Q: The target is a phosphopantetheine attachment site from Streptomyces.

Target sequence: MTAEIKSIVARVLEIPVDSVHDDLSPETSGVWTSLNHVRLIAAVEDAYSIKFQSNEIRSVRSVSALRRIVLMKTGGRRHESAE

Starting minibinder: SRAAAEAFYRSLSPEEVRRIFDAISADRFEALLPAFLDPEVTRPELFVMVAPAIPQEPPYRLSPADRAIVARLKRKVKRENVEFVRRLQ

Folding the sequences together gives this model.
């Protein structure tokens, strides 16, 4: 779960995965733009076959917050191996 | 004001909400994303920002992939607002 989410974040934001810390946030990171935020949510929805509500999208203020919502919606299961 | 935004928002029918969202392009909706993602902006305030705007295309156009991603969010937000005002009826 954690490594998978961090690799998705790294890919969308186009930064090294080692740079993706749990407290990385749109407020402190210039690469985490509003457009990249929406790209990130879409990538996570697709990877885990889940859907975010608008209030959840707005509440993602860090990598750890993103992971928490994914965990809640998947029950802690890893995304499928094909994805 | 927030009270005025809420009163306006609560006065709308599902059909009016659909019409307002359908009038806004994905490119224009992308320009509103900073407000959409701002935790200080309430749902009625966001809608007021969307509803009264004279449509203006941004100085650049999104790539096809980005346009699809933004349009996907716009459809989600449209459905949520339509459902929200429907429940107020």

All structures and outcomes here come from computed predictions of the interface, not from measurements of affinity.

The first design makes I69L, R72L, K76H and E80Y in binder helix 5. I69 rests on target V38, R39 and A42, while R72 touches A42 and forms salt bridges with target E45 and D46. K76 engages target E45, F52 and I57, and E80 hydrogen-bonds to target S54. What happens?

A: Predicted affinity decreases sharply, and no reliable binding mode emerges. Removing two positive charges opposite acidic residues is a plausible cause, though the four mutations cannot be separated.

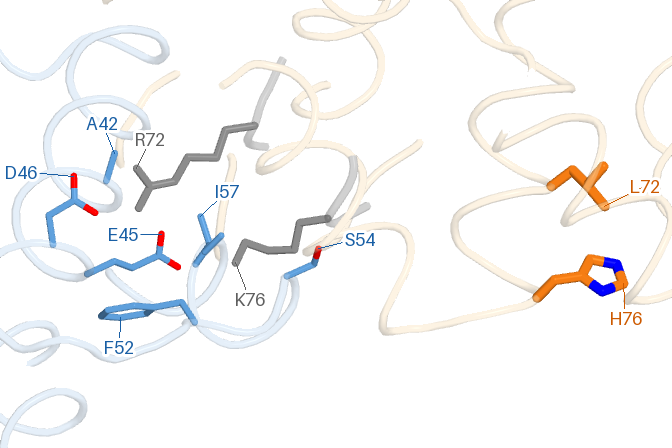
K76H and R72L overlaid on the baseline pose near target E45, D46 and F52, with old side chains gray, new ones orange and target residues blue. Throughout, dashed lines are the polar contacts of just the one model drawn; only those that persist from model to model count as bonds in the text.

Q: What about A3E, L46F and F84E? Only L46 reaches the target, grazing its R58.

A: This design comes out ahead in the prediction and becomes the baseline. None of the new residues holds a steady contact, so the interface does not explain the gain.

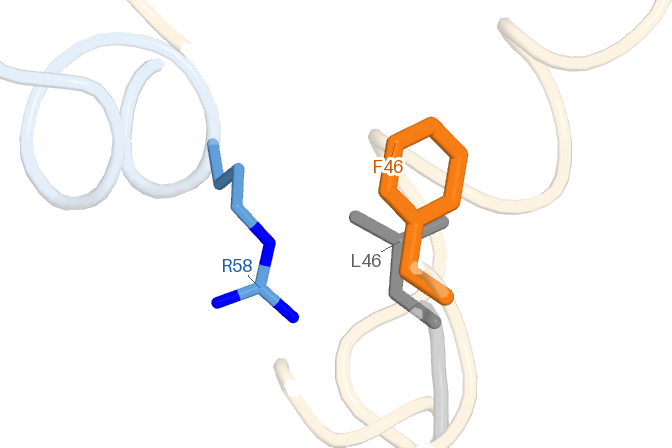
L46F beside target R58.

Q: Next are F36Y, D66E and R72K. F36 lies against target S54 and R58, D66 pairs with target R39, and R72 with target E45 and D46.

A: They are predicted to weaken binding greatly, leaving the binder's placement uncertain. Both charges are preserved, which suggests that side-chain reach matters, or that the tyrosine hydroxyl fits poorly.

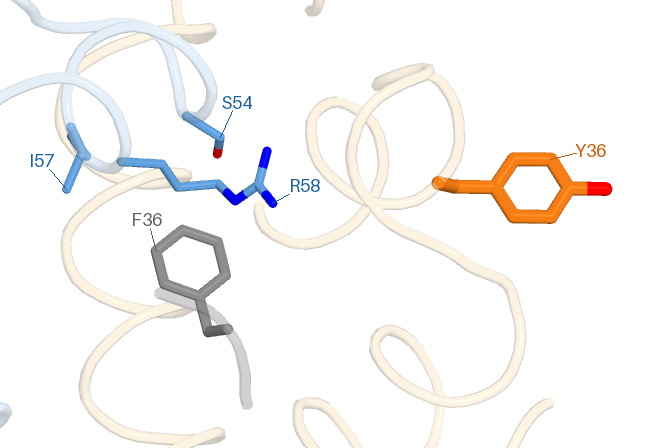
F36Y overlaid on the baseline pose near target S54, I57 and R58.

Q: And V70A, K76A and E80A? V70 brushes target L35, K76 bonds to target E45 and the F52 backbone, and E80 to target S54.

A: A large drop in affinity is predicted, with no dependable pose. Alanine's methyl group cannot make those polar bonds, which probably leaves this part of helix 5 unanchored.

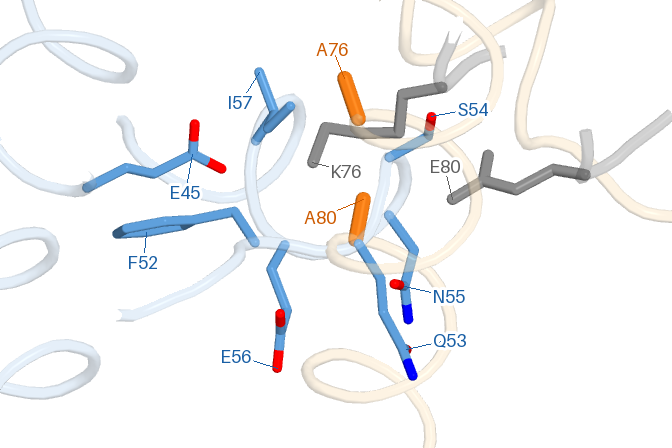
K76A and E80A overlaid on the baseline pose near target E45, F52 and S54.

Q: How do F8Y, R28Q and L88R fare? None of the old residues has a lasting target contact.

A: They are expected to enhance affinity and join the baseline. The new residues also stay off the target, so any benefit is presumably indirect.

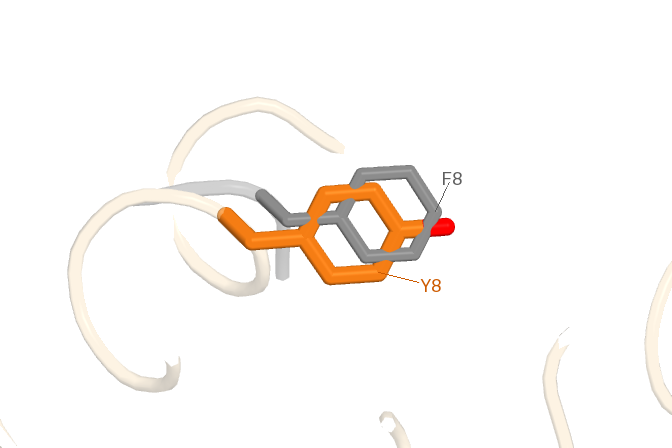
F8Y, with no target residue close enough to show.

Q: Consider L37V, L62E and D66R. L37 sits against target S34, H37 and R58, L62 skims target L35, and D66 pairs with target R39.

A: The set is predicted to be very harmful, and the complex cannot be placed with confidence. Arginine at 66 would face another positive charge, and the shorter valine may underfill leucine's space.

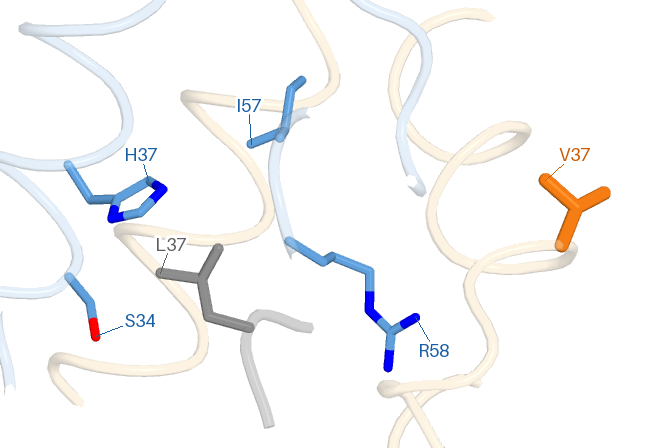
L37V overlaid on the baseline pose near target S34, H37 and R58.

Q: What of E30G, D66N and E80Y? E30 lightly touches target L35, while D66 and E80 bond to target R39 and S54, respectively.

A: This falls far behind in the prediction, without a clear pose. Asparagine keeps aspartate's size but cannot form a salt bridge. Glycine may also loosen helix 3, and tyrosine may crowd target S54.

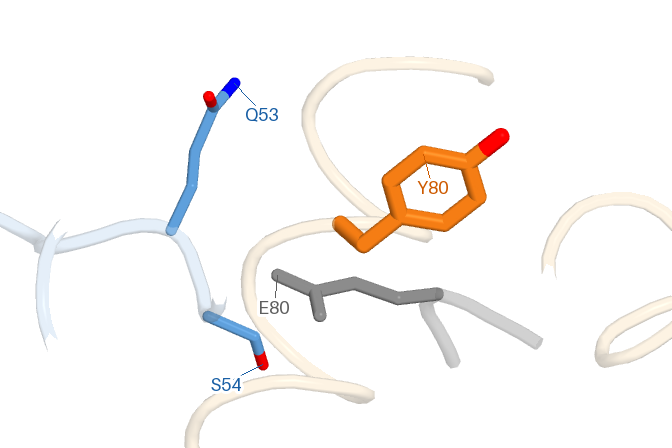
E80Y overlaid on the baseline pose near target Q53 and S54.

Q: Another design has P34A, D38N and V77N. Binder P34 meets target S34, the D38 backbone hydrogen-bonds to target R58, and V77 grazes target S54.

A: Expected affinity is greatly reduced, and no convincing complex forms. Asparagine could make the same backbone bond, so the contacts offer little explanation; local shape or charge may matter.

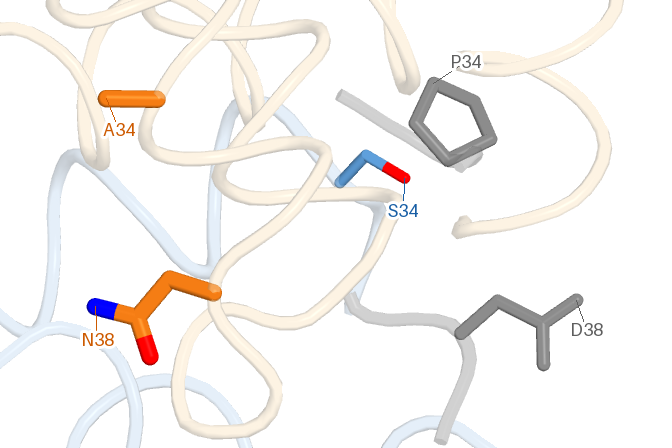
D38N and P34A overlaid on the baseline pose near target S34.

Q: What follows from E30I, L37I and K76Y? E30 brushes target L35, L37 contacts target S34, H37 and R58, and K76 reaches target E45, F52 and I57.

A: Predicted binding is much weaker, and the binder shifts. Y76 hydrogen-bonds to target E45, but the salt bridge and the F52 and I57 contacts disappear. I37 keeps target S34 and H37, trading R58 for a backbone bond to target R61, and binder D38 also lets go of R58. A neutral ring seems a poor substitute for lysine, though the other mutations may contribute.

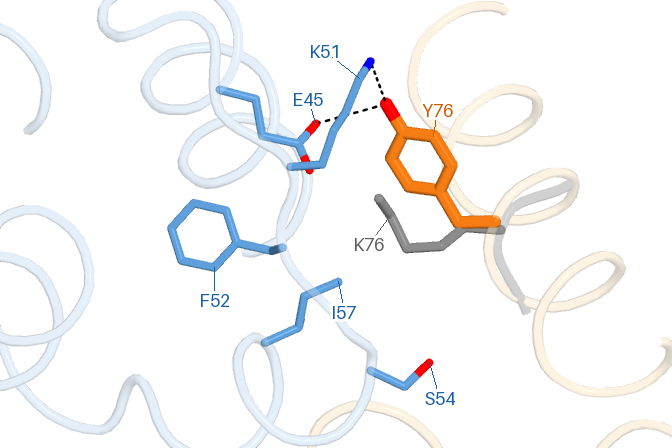
K76Y near target E45, F52 and I57.

Q: Now take L33D, D38N and R72A. L33 nestles against target S34, L35 and V38, D38 holds target R58 through its backbone, and R72 spans target A42, E45 and D46.

A: The combination is expected to reduce affinity severely, and its docking is unresolved. It puts a charge against a largely nonpolar patch and removes salt bridges; either could be costly.

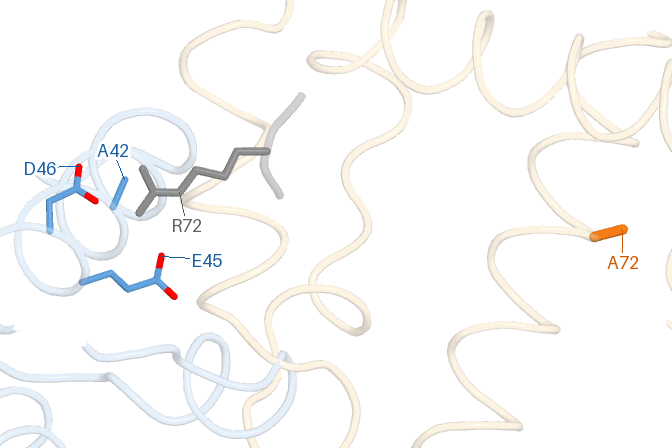
R72A overlaid on the baseline pose near target A42, E45 and D46.

Q: And L33N, F36W and D66G? L33 covers target S34, L35 and V38, F36 lies on target S54 and R58, and D66 pairs with target R39.

A: Predicted affinity decreases steeply, with no trustworthy pose. Asparagine is probably too polar for that patch, tryptophan may be too bulky, and glycine offers the target arginine no charge.

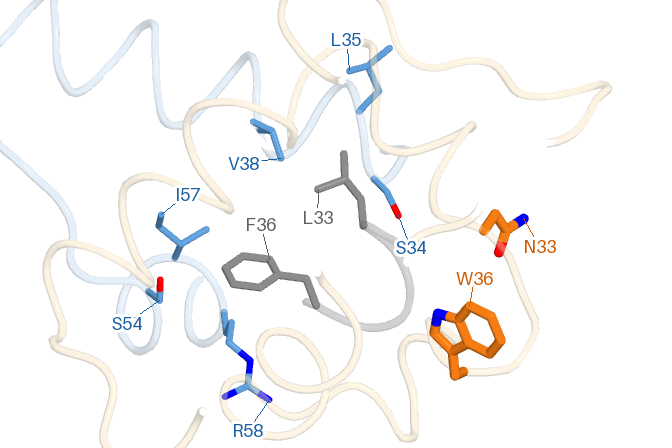
L33N and F36W overlaid on the baseline pose near target S34, V38 and R58.

Q: L33R, F36Y and L37Y all alter helix 3, where the old residues cover target S34, L35, H37, V38, S54 and R58. What is the result?

A: It comes out far behind in the prediction, lacking a settled orientation. Larger, more polar side chains likely disrupt a close hydrophobic fit.

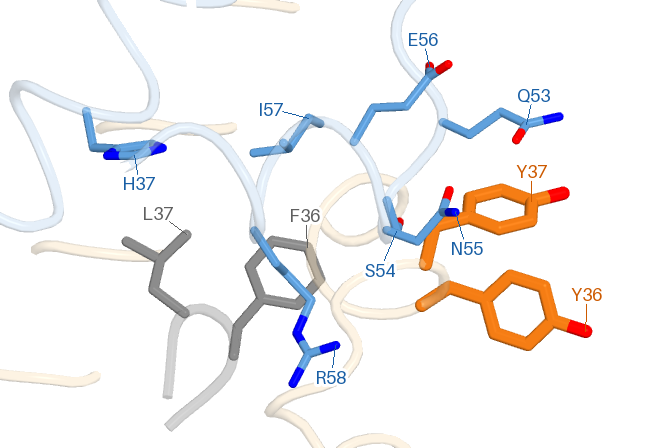
F36Y and L37Y overlaid on the baseline pose near target H37, S54 and R58.

Q: What about binder P52R, A53G, R61E and I69T? Only I69 has steady contacts, with target V38, R39 and A42.

A: These are predicted to strengthen binding and are carried into the baseline. T69 still touches target V38 and R39 but loses A42, and the others make no lasting contact. Threonine, branched like isoleucine, appears tolerated, but the source of the gain is unclear.

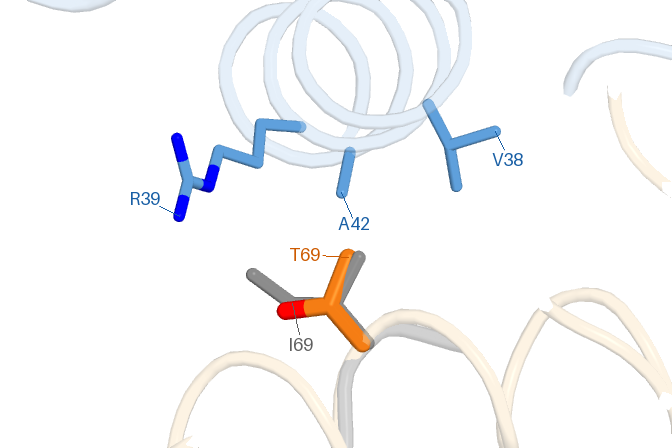
I69T near target V38, R39 and A42.

Q: How about L33F, L62K and K76H? L33 rests on target S34 and V38, L62 grazes target L35, and K76 engages target E45, F52 and I57.

A: Binding is predicted to weaken markedly, and no pose is credible. Histidine is shorter than lysine and mostly neutral, so it probably pairs poorly with target E45. Phenylalanine may also overfill position 33.

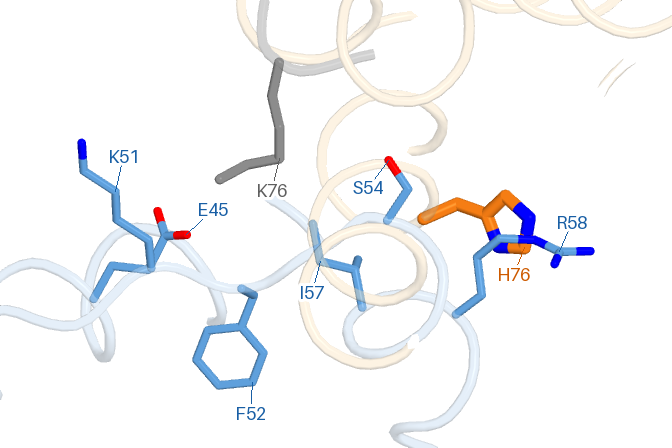
K76H overlaid on the baseline pose near target E45, F52 and I57.

Q: Then come E30A, L37A, D66L and K76T. E30 skims target L35, L37 contacts target S34, H37 and R58, and D66 and K76 pair with target R39 and E45, respectively.

A: The prediction puts this far behind, with the binder displaced. A30 has no steady contact, A37 only grazes target S34, and T76 only brushes target F52 and S54. L66 leans on target L35 and R39, and binder F36 gains target I57, while binder L33 and R72 lose target S34 and A42, respectively. The new packing apparently cannot make up for the lost contacts and salt bridges.

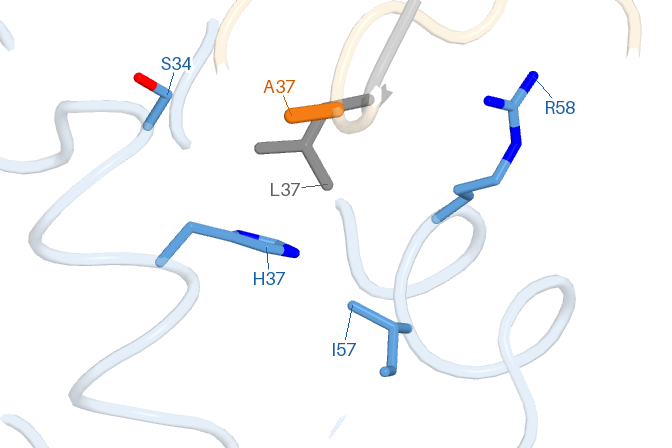
L37A near target S34, H37 and R58.

Q: And L37F, V41E and K76V? L37 touches target S34, H37 and R58, the V41 backbone bonds to target R58, and K76 holds target E45, F52 and I57.

A: They are predicted to be very harmful, and the pose moves. F37 lies against target S34, H37, V38 and I57, but E41 loses contact and V76 merely skims target S54. The backbone bonds from binder F36 and D38 to target R58 vanish too. The larger ring may push that segment away, while valine cannot pair with target E45.

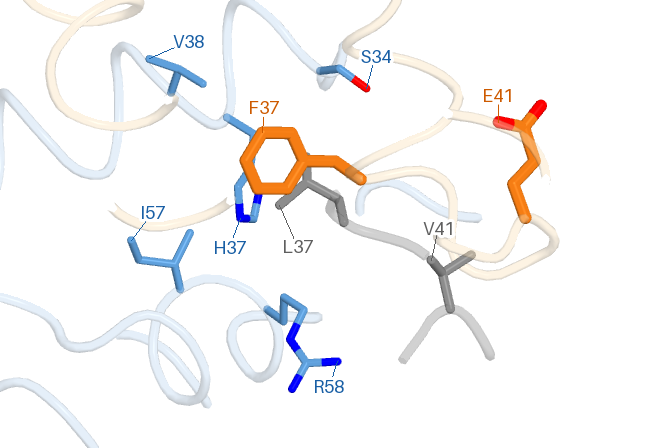
L37F and V41E near target H37, V38 and R58.

Q: What do D38P, L62A, D66A and L73K do? D38 bonds to target R58 through its backbone, L62 brushes target L35, D66 pairs with target R39, and L73 sits on target V38.

A: Expected affinity drops greatly, with no well-defined complex. Proline may distort the loop, alanine removes a salt bridge, and lysine brings charge against a nonpolar valine.

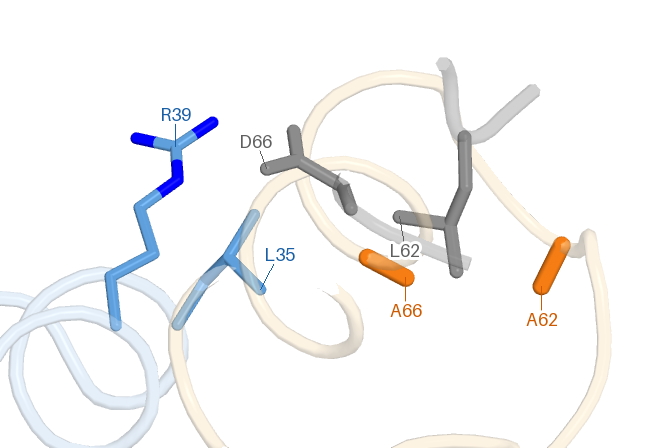
D66A and L62A overlaid on the baseline pose near target L35 and R39.

Q: Which design is best overall?

A: The one carrying A3E, F8Y, R28Q, L46F, P52R, A53G, R61E, I69T, F84E and L88R. It comes out far ahead of the start in the prediction, with a confidently modelled interface, although T69 is its only mutated residue in steady contact.

Final sequence: SREAAEAYYRSLSPEEVRRIFDAISADQFEALLPAFLDPEVTRPEFFVMVARGIPQEPPYELSPADRATVARLKRKVKRENVEEVRRRQ

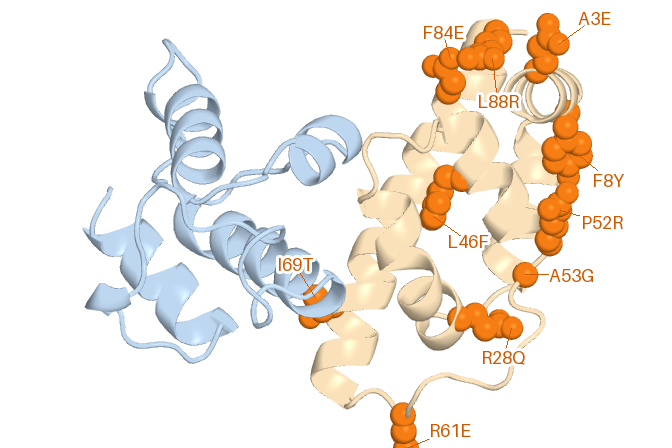
The final complex, with the target pale blue, the binder pale orange and side chains that differ from the start as orange spheres.

Q: What does this target want from a binder?

A: The predictions favor a snug hydrophobic face flanked by matched charges. Binder L33, P34, F36, L37 and L73 cover target S34, H37, V38, S54 and R58, while the backbones of F36, D38 and V41 hydrogen-bond to target R58. Along helix 5, they favor aspartate at 66 for target R39, arginine at 72 for target E45 and D46, lysine at 76 for target E45 and the F52 backbone, and glutamate at 80 for target S54. Position 69 accepts isoleucine or threonine.

They disfavor removing or reversing those charges, and resizing the hydrophobic residues or making them polar. Even conservative swaps appear in designs with much weaker predicted binding. Because mutations always come in groups, these preferences are inferences, but every predicted gain preserves this core and mostly changes residues away from the interface.